The target is a CBS domain-containing protein from Pseudomonadota.

Target sequence: MVSTLHAAGVGTQENRTRRRFMTYTRLPARSLDQNAGLLRPACILPERVGLENPALDVMTDFRRLTAFIATPGDTITQAEERMIRRKVRLLFVMDTLDRVAGLITSTDIQGEKPLKIVQSRGIRRDEVLVADIMTPVDRLEAVDFDDIAHARVGHVLETLKARGRQHALVIEHTEGRQMVRGLLSLSQLCKQLGVTVETTEVADTFLEIEQQLAHV

Starting minibinder sequence: PSAMELARKFIDLLRAAGAEGTIPGLDPSDSVAFRKSMYRLARRVLELVRAGYTAEELLEEFRRMIEEQIRRFPGARGKLERILELAEEAAAY

Predicted complex (target, then binder):
């Protein structure tokens, strides 16, 4: 007796491909419990760390979170509005070929850079482009993810201090291409260390951090 | 060169022009408009190659786009002619 599956399943002109679909069976299914809950991502980073904590405890991980972006031709007003809407203080500037062109922060937009552009070029502030005030790719530094995975928070602090940077990128290689995997942020680090910093100078920031940590 | 290889060269030329903060021969507001146009054209170049344009078709369309920009921004003629010259050299080899 020929299988009734041929007859029961036929309503299409694709009978000869039916055998491929017969190698897949449906998964068992059941009704959801009336009191079922929803798993939600845990807080990705701990609220507080010390210098001995793993460095990964202070890294924003782009395998787990979406980085938000701008383009070089966006205005700084558009970039600022995006930061507010997305509740972020930093955007990656991506070019047409999906390459990192730079990094722009709310501090860049609110600081002296736009004023200098307005003054030197005679344009209005609403004409200033992201490309004009971003940190360009040739001034961005990166640490390999493998090094971060074996490091501690203290190494991150010293890495940022050594070059006076507010940010450092974490990279890995995927299929022969360097990919930005994560972000290390001085402001996030201070928050997690429990350090309150009142200066905008990066060098003074590290001094204040070290003073507060020395009173552990 | 393949159409994608040529497109990358065209996009890099346009991006470099868009990265210049001032454009000799243009007033400040026209310079901003010109730079935005360079970034927009870079996106168009990528769209054309994704639509299946050959390297020859891409160069023909790029030439037409640059000539349109010369009409829109006469003060940038020299820069735009140089861009087209470099694009044609890239296509030749």
């Amino acid at each position: 007796m020929v299988s009734t599956l041929h007859a029961a399943g036929v309503g299409t002109q694709e009978n000869r491909t039916r055998r491929r679909f017969m190698t897949y069976t449906r998964l068992p299914a059941r009704s959801l419990d009336q009191n079922a809950g929803l798993l939600r991502p845990a807080c990705i980073l701990p609220e507080r760390v010390g210098l001995e904590n793993p460095a990964l405890d202070v890294m924003t991980d782009f395998r787990r979170l979406t980085a938000f972006i701008a383009t070089p031709g966006d205005t700084i007003t558009q970039a600022e509005e995006r930061m507010i809407r997305r509740k972020v203080r930093l955007l990656f500037v991506m070019d047409t070929l999906d390459r990192v062109a730079g990094l722009i922060t709310s501090t860049d937009i609110q600081g002296e850079k736009p004023l200098k552009i307005v003054q030197s070029r005679g344009i209005r502030r609403d004409e200033v482009l992201v490309a004009d005030i971003m940190t360009p790719v040739d001034r961005l530094e990166a640490v390999d993810f493998d090094d971060i995975a074996h490091a501690r928070v203290g190494h991150v602090l010293e890495t940022l201090k050594a070059r006076g940077r507010q940010h450092a990128l974490v990279i890995e290689h995927t299929e022969g291409r360097q990919m930005v995997r994560g972000l290390l942020s001085l402001s996030q680090l201070c928050k997690q260390l429990g350090v309150t910093v009142e200066t905008t100078e990066v060098a003074d920031t590290f001094l204040e951090i070290e003073q507060q940590l020395a009173h552990v | 060169p393949s159409a994608m290889e040529l497109a990358r060269k065209f996009i890099d030329l346009l991006r470099a022009a868009g990265a210049e903060g001032t454009i000799p021969g243009l007033d400040p507001s026209d310079s901003v408009a010109f730079r935005k146009s360079m970034y927009r054209l870079a996106r168009r170049v990528l769209e054309l190659v994704r639509a299946g344009y050959t390297a020859e078709e891409l160069l023909e369309e790029f030439r037409r786009m640059i000539e349109e920009q010369i009409r829109r921004f006469p003060g940038a003629r020299g820069k735009l002619e140089r861009i087209l010259e470099l694009a044609e050299e890239a296509a030749a080899y």

All structures and binding effects here are computed by a model, not measured.

What happens with Val32Ile, in the binder's second helix? The modelled interaction gets much weaker. Valine rests against the target's Ile123 and Glu127, and with isoleucine the model can no longer place the binder reliably. The two side chains differ by one carbon, which suggests a snug site with little spare room. The starting design remains the incumbent, the best so far and the base for the next mutation.

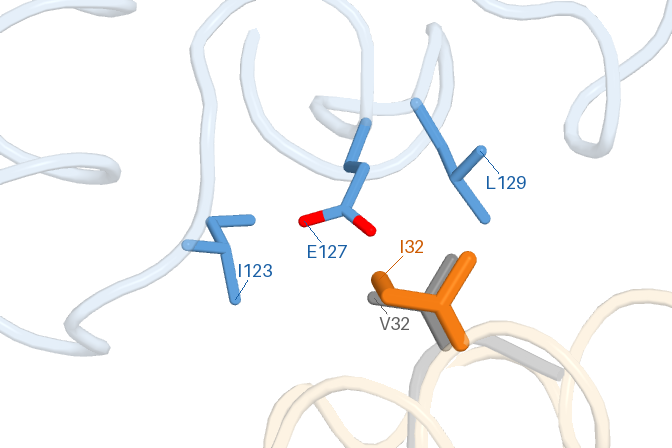
Val32Ile beside the target's Ile123, Glu127 and Leu129, with the old side chain in gray, the new one in orange and target residues in blue. Each close-up shows one of several predicted models, with close polar atoms joined by dashes; only those that persist from model to model count as bonds in the text.

How does Lys36Leu fare, one turn along the same helix? It is predicted to destabilize the complex severely, so lysine stays. Lys36 lies against the target's Leu129, which might seem a natural partner for another leucine, yet the mutant has no dependable binding pose. Lysine may fit because its flexible carbon chain can cover a hydrophobic neighbour while its charged tip reaches water.

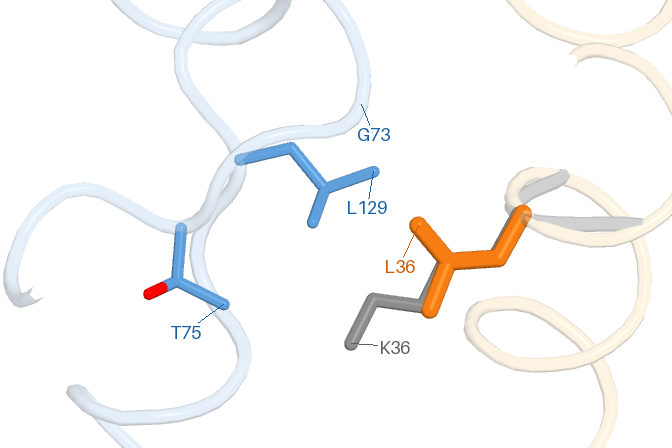
Lys36Leu laid onto the earlier design's pose, near the target's Gly73, Thr75 and Leu129.

And Lys9Arg, in the first helix? The modelled interaction is essentially unchanged, and the incumbent stands. Neither side chain makes a lasting contact with the target, and both are positive, so the interface probably sees little difference.

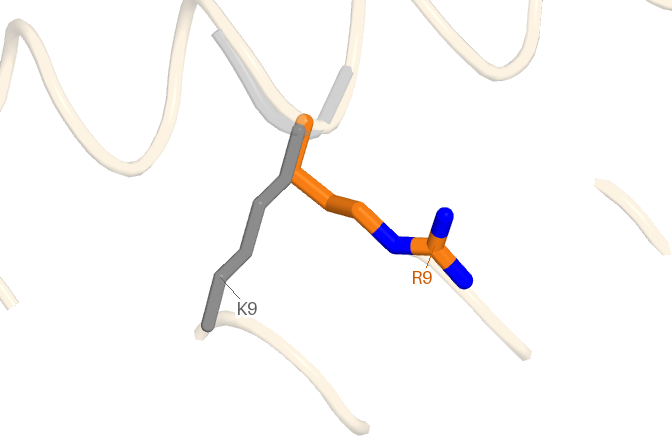
Lys9Arg, with no target residue close enough to be drawn.

What does Gly21Tyr do in the loop after the first helix? It makes the modelled interaction far weaker and is dropped. Glycine only grazes the target's Arg121, and with tyrosine the binder's placement becomes uncertain. The ring may be too bulky here, or the loop may need a backbone shape that glycine adopts more easily than other residues.

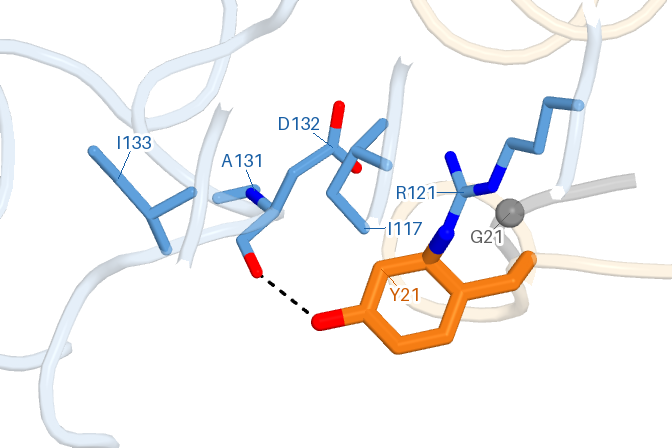
Gly21Tyr with the target's Ile117, Arg121, Ala131, Asp132 and Ile133.

What about reversing a charge in the second helix with Arg35Glu? The prediction is a strongly destabilized complex, so arginine is kept. Arg35 sits near a like charge, the target's Arg121, but it also leans on the target's Leu129 and forms a salt bridge with its Asp132. The glutamate design finds no convincing pose. Any attraction to Arg121 is probably outweighed by turning the Asp132 pairing into a repulsion.

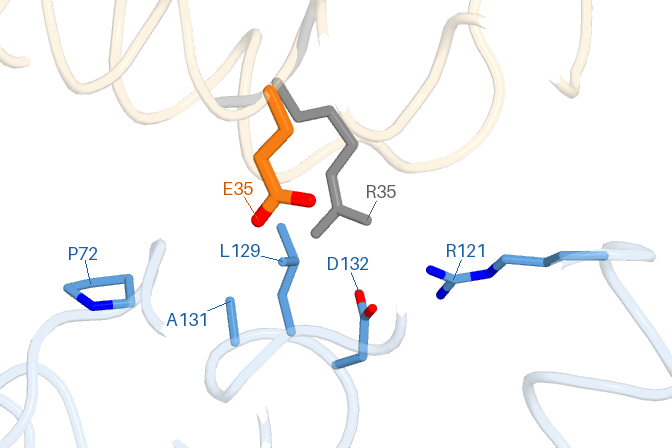
Arg35Glu laid onto the earlier design's pose, among target residues including Arg121, Leu129 and Asp132.

How does the complex respond to Asp12Leu, in the first helix? The modelled interaction gets weaker, and the mutation is left behind. Aspartate forms a salt bridge with the target's Arg99, whereas the leucine design cannot be docked with confidence. An uncharged side chain cannot replace that pairing, which plausibly accounts for the loss.

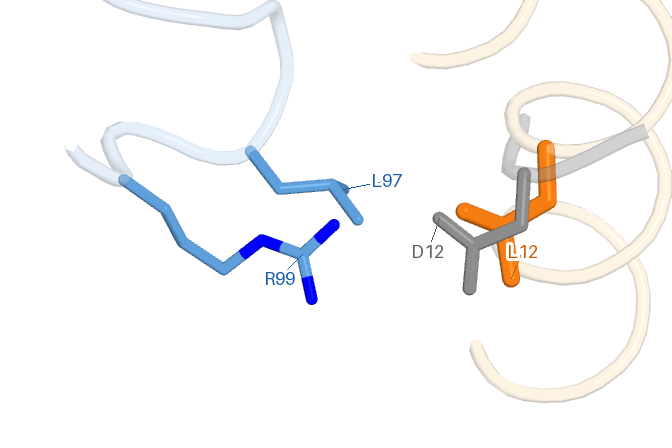
Asp12Leu next to the target's Leu97 and Arg99.

What comes of Asp30Ala, near the start of the second helix? This mutation is predicted to stabilize the complex, and the design becomes the incumbent. Neither residue touches the target consistently, so the contacts do not explain the gain. Alanine generally favors helices more than aspartate does, and it may steady the stretch carrying the binder's Ser29 and Val32.

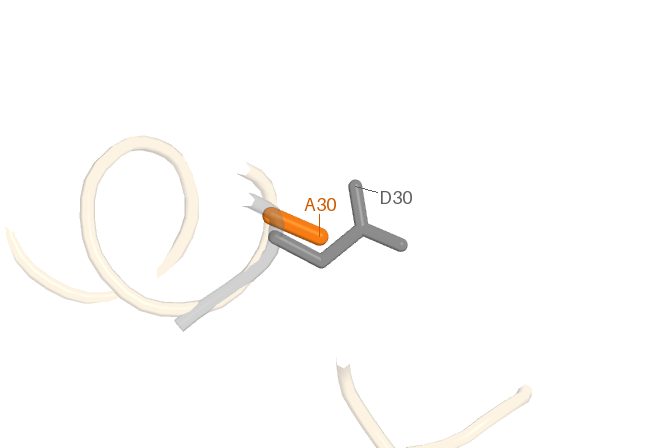
Asp30Ala, with no target residue near enough to appear.

With Ala30 in place, what is the effect of Ala42Leu + Tyr93Gln? The modelled interaction gets stronger, and both mutations join the incumbent. In the binder's second helix, Ala42 only brushes the target's Thr96, while the longer leucine settles against both Asp95 and Thr96. Position 93, at the binder's tail, has no regular contact before or after.

The rest of the interface shifts too. The binder's Val32 picks up the target's Leu129, its Tyr39 reaches the target's Ala131, and its Arg50 forms a salt bridge with the target's Asp98. In the binder's first helix, Arg8 and Ile11 let go of the target's Leu97, and Ile11 also leaves Thr96. Leucine filling a gap is a plausible reason for the gain, but the mutations arrive together and neither can take the credit alone.

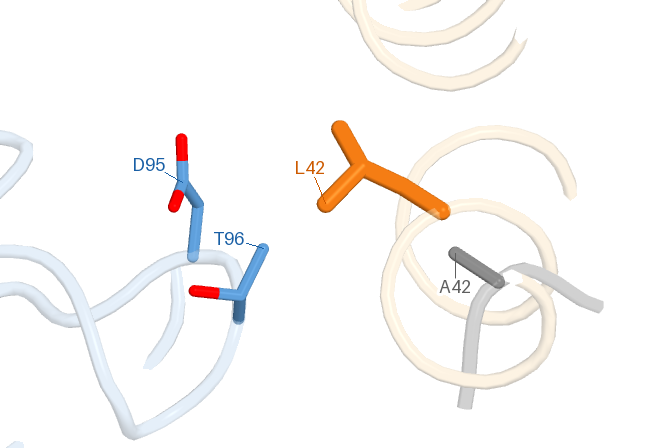
Ala42Leu beside the target's Asp95 and Thr96.

Where does Tyr39Leu + Arg50His lead, with both changes in the second helix? To a much weaker modelled interaction, so neither is kept. In the incumbent, Tyr39 lies across the target's Pro72, Gly73 and Ala131, and Arg50 pairs with the target's Asp98. The double mutant has no trustworthy pose. Leucine lacks tyrosine's broad, flat face, and histidine is shorter than arginine and mostly uncharged, so either change or both could be responsible.

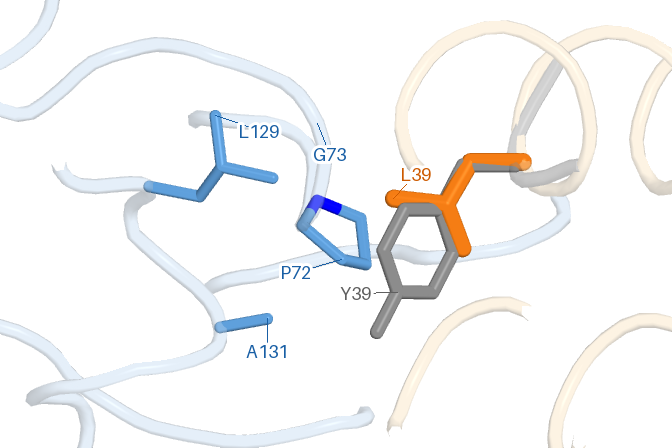
Tyr39Leu laid onto the earlier design's pose, with the target's Pro72, Gly73, Leu129 and Ala131.

What does Arg15Glu, a charge reversal in the first helix, do? It is predicted to destabilize the complex substantially, and the incumbent holds. Arg15 forms a salt bridge with the target's Asp95 despite lying near the target's positive Arg99, while glutamate keeps no stable contact at all. The binder's Arg8 and Ile11 return to the target's Leu97, and its Asp12 pairs with Arg99, but its Val32, Tyr39 and Arg50 lose their recently added contacts. Losing the Asp95 bridge seems to let the binder shift at the second helix's expense.

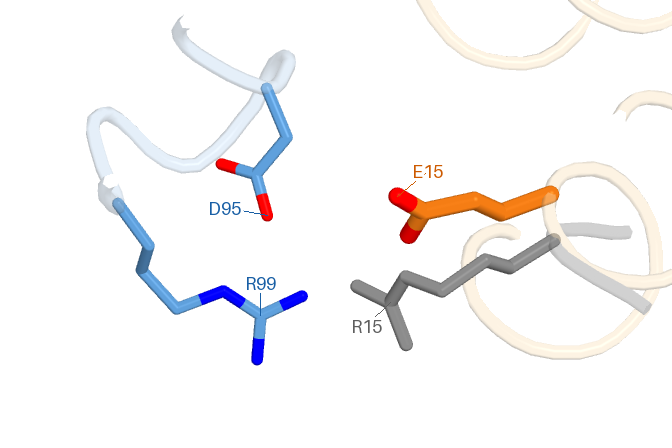
Arg15Glu with the target's Asp95 and Arg99.

How about Arg43Pro, within the second helix? The modelled interaction strengthens, making this design the new incumbent. Arginine touches the target's Thr96, whereas proline nestles against both Thr96 and Leu97, although the binder's Leu42 and Leu46 lose their contact with Thr96. Proline usually strains a helix because it cannot donate a backbone hydrogen bond. Here its compact, nonpolar ring may fit the target's loop well enough to cover that cost.

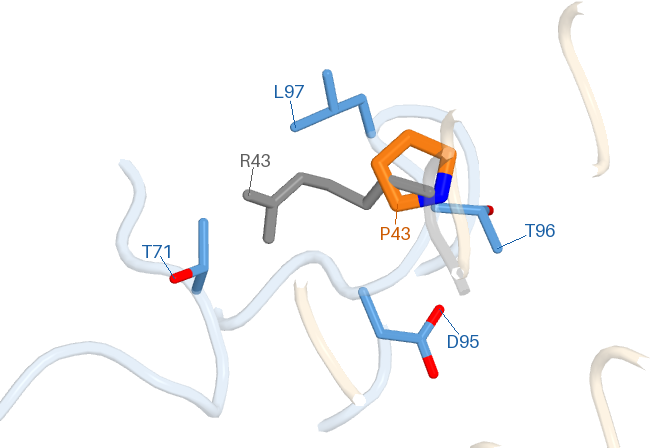
Arg43Pro near the target's Thr71, Asp95, Thr96 and Leu97.

How does Arg15Glu behave now that the binder carries Pro43? The modelled interaction again gets far weaker, and arginine stays. In the incumbent, Arg15 bridges to the target's Asp95 and lies against the target's Arg99 despite their shared charge. Glutamate inverts the arrangement, bridging to Arg99 while sitting near the negative Asp95.

The binder's Arg8, Ile11 and Asp12 gain the same contacts as before, but its Val32, Tyr39 and Leu42 part from the target's Leu129, Ala131 and Asp95, respectively. The salt bridges do not appear interchangeable, perhaps because the one to Asp95 helps seat the second helix.

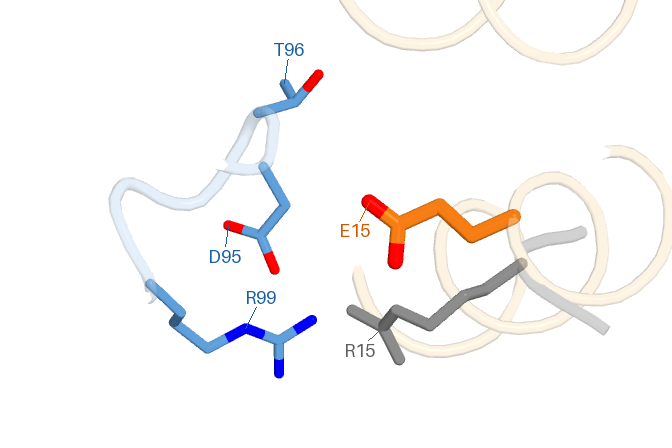
Arg15Glu alongside the target's Asp95, Thr96 and Arg99.

And the combination Arg15Glu + Ala51Asn? It is predicted to destabilize the complex heavily and is set aside. Glutamate once more trades the bridge to the target's Asp95 for one to its Arg99, and the same second-helix contacts disappear. Position 51, late in the binder's second helix, makes no persistent contact as either residue. Since Arg15Glu alone causes a large loss, it is the likely cause here, with no sign of rescue by asparagine.

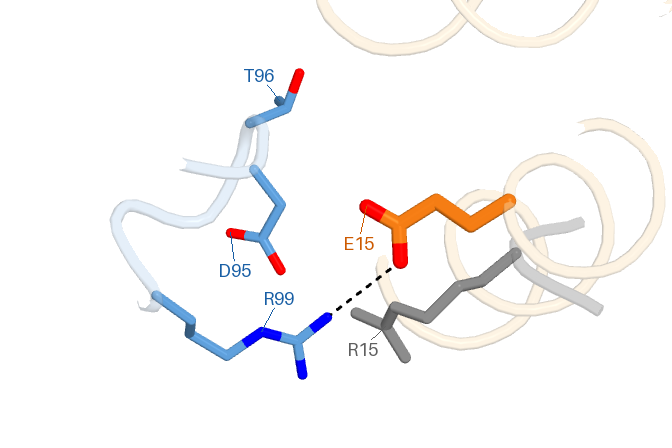
Arg15Glu in the paired design, with the target's Asp95, Thr96 and Arg99.

What if the second helix takes a hydrophobic residue through Arg35Ile? The modelled interaction weakens sharply, leaving the incumbent in place. Arginine supplies both packing against the target's Leu129 and a salt bridge to its Asp132, and with isoleucine no reliable pose emerges. Glutamate and isoleucine each remove the like charge near the target's Arg121, yet both fare badly. That points to a need for arginine's reach and positive tip.

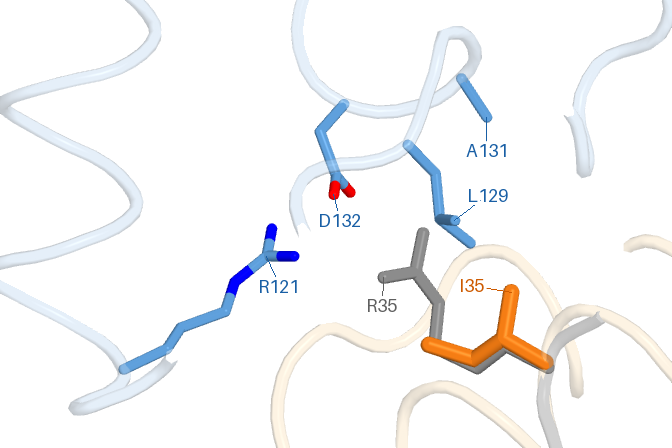
Arg35Ile laid onto the earlier design's pose, near the target's Arg121, Leu129, Ala131 and Asp132.

What follows from Ser29Lys + Met65Phe? The pair is predicted to destabilize the complex greatly, so neither mutation is carried forward. Ser29, early in the second helix, hydrogen-bonds to the target's Glu127, whereas lysine hardly meets that residue despite its opposite charge. Position 65, in the binder's third helix, has no sustained target contact either way, and the binder's Pro43 loses touch with the target's Leu97. Lysine may be too long to replace serine's close hydrogen bond, or phenylalanine may disturb the binder's own packing; this design cannot separate the two.

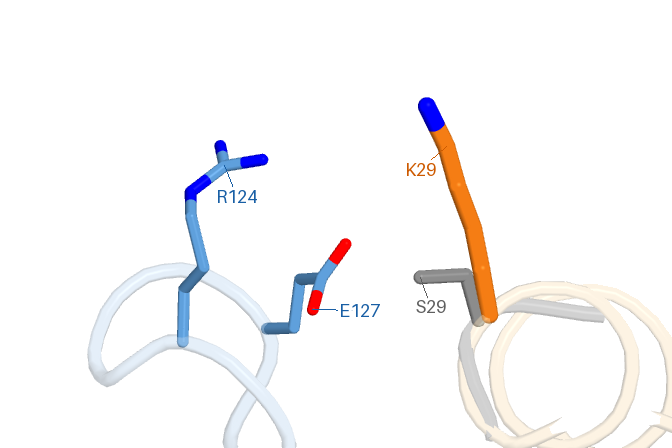
Ser29Lys with the target's Arg124 and Glu127.

How does Leu42Met compare, exchanging one hydrophobic side chain for another in the second helix? Its modelled interaction is weaker, so leucine is retained. Leucine rests on the target's Asp95, while methionine contacts the neighbouring Thr96 instead. The binder's Arg8, Ile11 and Asp12 regain contacts, but its Arg15, Val32 and Pro43 stop packing against the target's Arg99, Leu129 and Thr96, respectively. The longer, more flexible methionine may compete with Pro43 for the same patch.

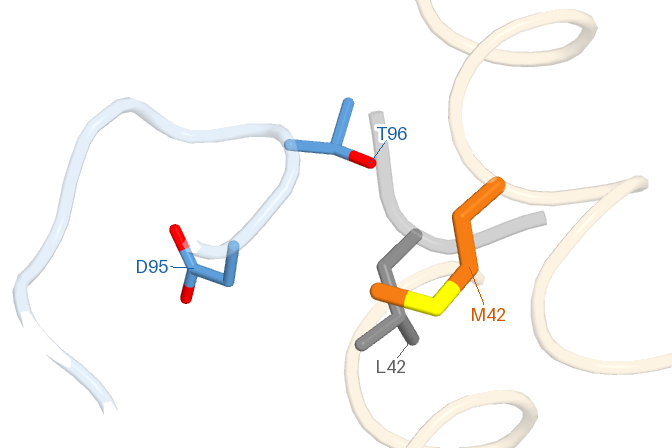
Leu42Met beside the target's Asp95 and Thr96.

The best design overall carries Asp30Ala + Ala42Leu + Arg43Pro + Tyr93Gln. Its modelled interaction is far stronger than the starting design's, and its interface is predicted with confidence.

Final sequence: PSAMELARKFIDLLRAAGAEGTIPGLDPSASVAFRKSMYRLLPRVLELVRAGYTAEELLEEFRRMIEEQIRRFPGARGKLERILELAEEAAAQ

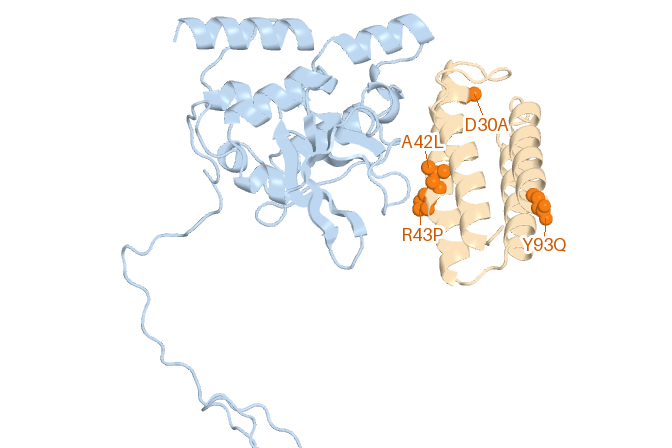
The whole final complex, with the target in pale blue, the binder in pale orange and the side chains that differ from the start as orange spheres.

For this target, the predictions favor an interface carried mainly by the binder's second helix. Its early turns offer a small hydrogen-bonding Ser29 to the target's Glu127, a compact Val32 to the target's Ile123, Glu127 and Leu129, and the long side chains of Arg35 and Lys36 to that same Leu129. The binder's aromatic Tyr39 covers the target's Pro72, Gly73 and Ala131. Farther along, a branched Leu42 and a compact Pro43 fit the target's loop from Asp95 to Leu97. Away from the contacts, alanine is preferred to aspartate at binder position 30.

The predictions also favor arginines facing the target's aspartates: binder Arg15 with Asp95, Arg35 with Asp132, and Arg50 with Asp98. The case for the binder's Ser29, Tyr39 and Arg50 is less direct, because each is changed only alongside another mutation.

The changes to avoid, by these predictions, include replacing the binder's Arg15 or Arg35 merely because a positive target residue is nearby, adding bulk at its Gly21 or Val32, putting leucine at its positions 12 or 36, and using methionine at 42. Extra first-helix contacts with the target's Leu97 and Arg99 look like a poor trade whenever the second helix loses packing in return.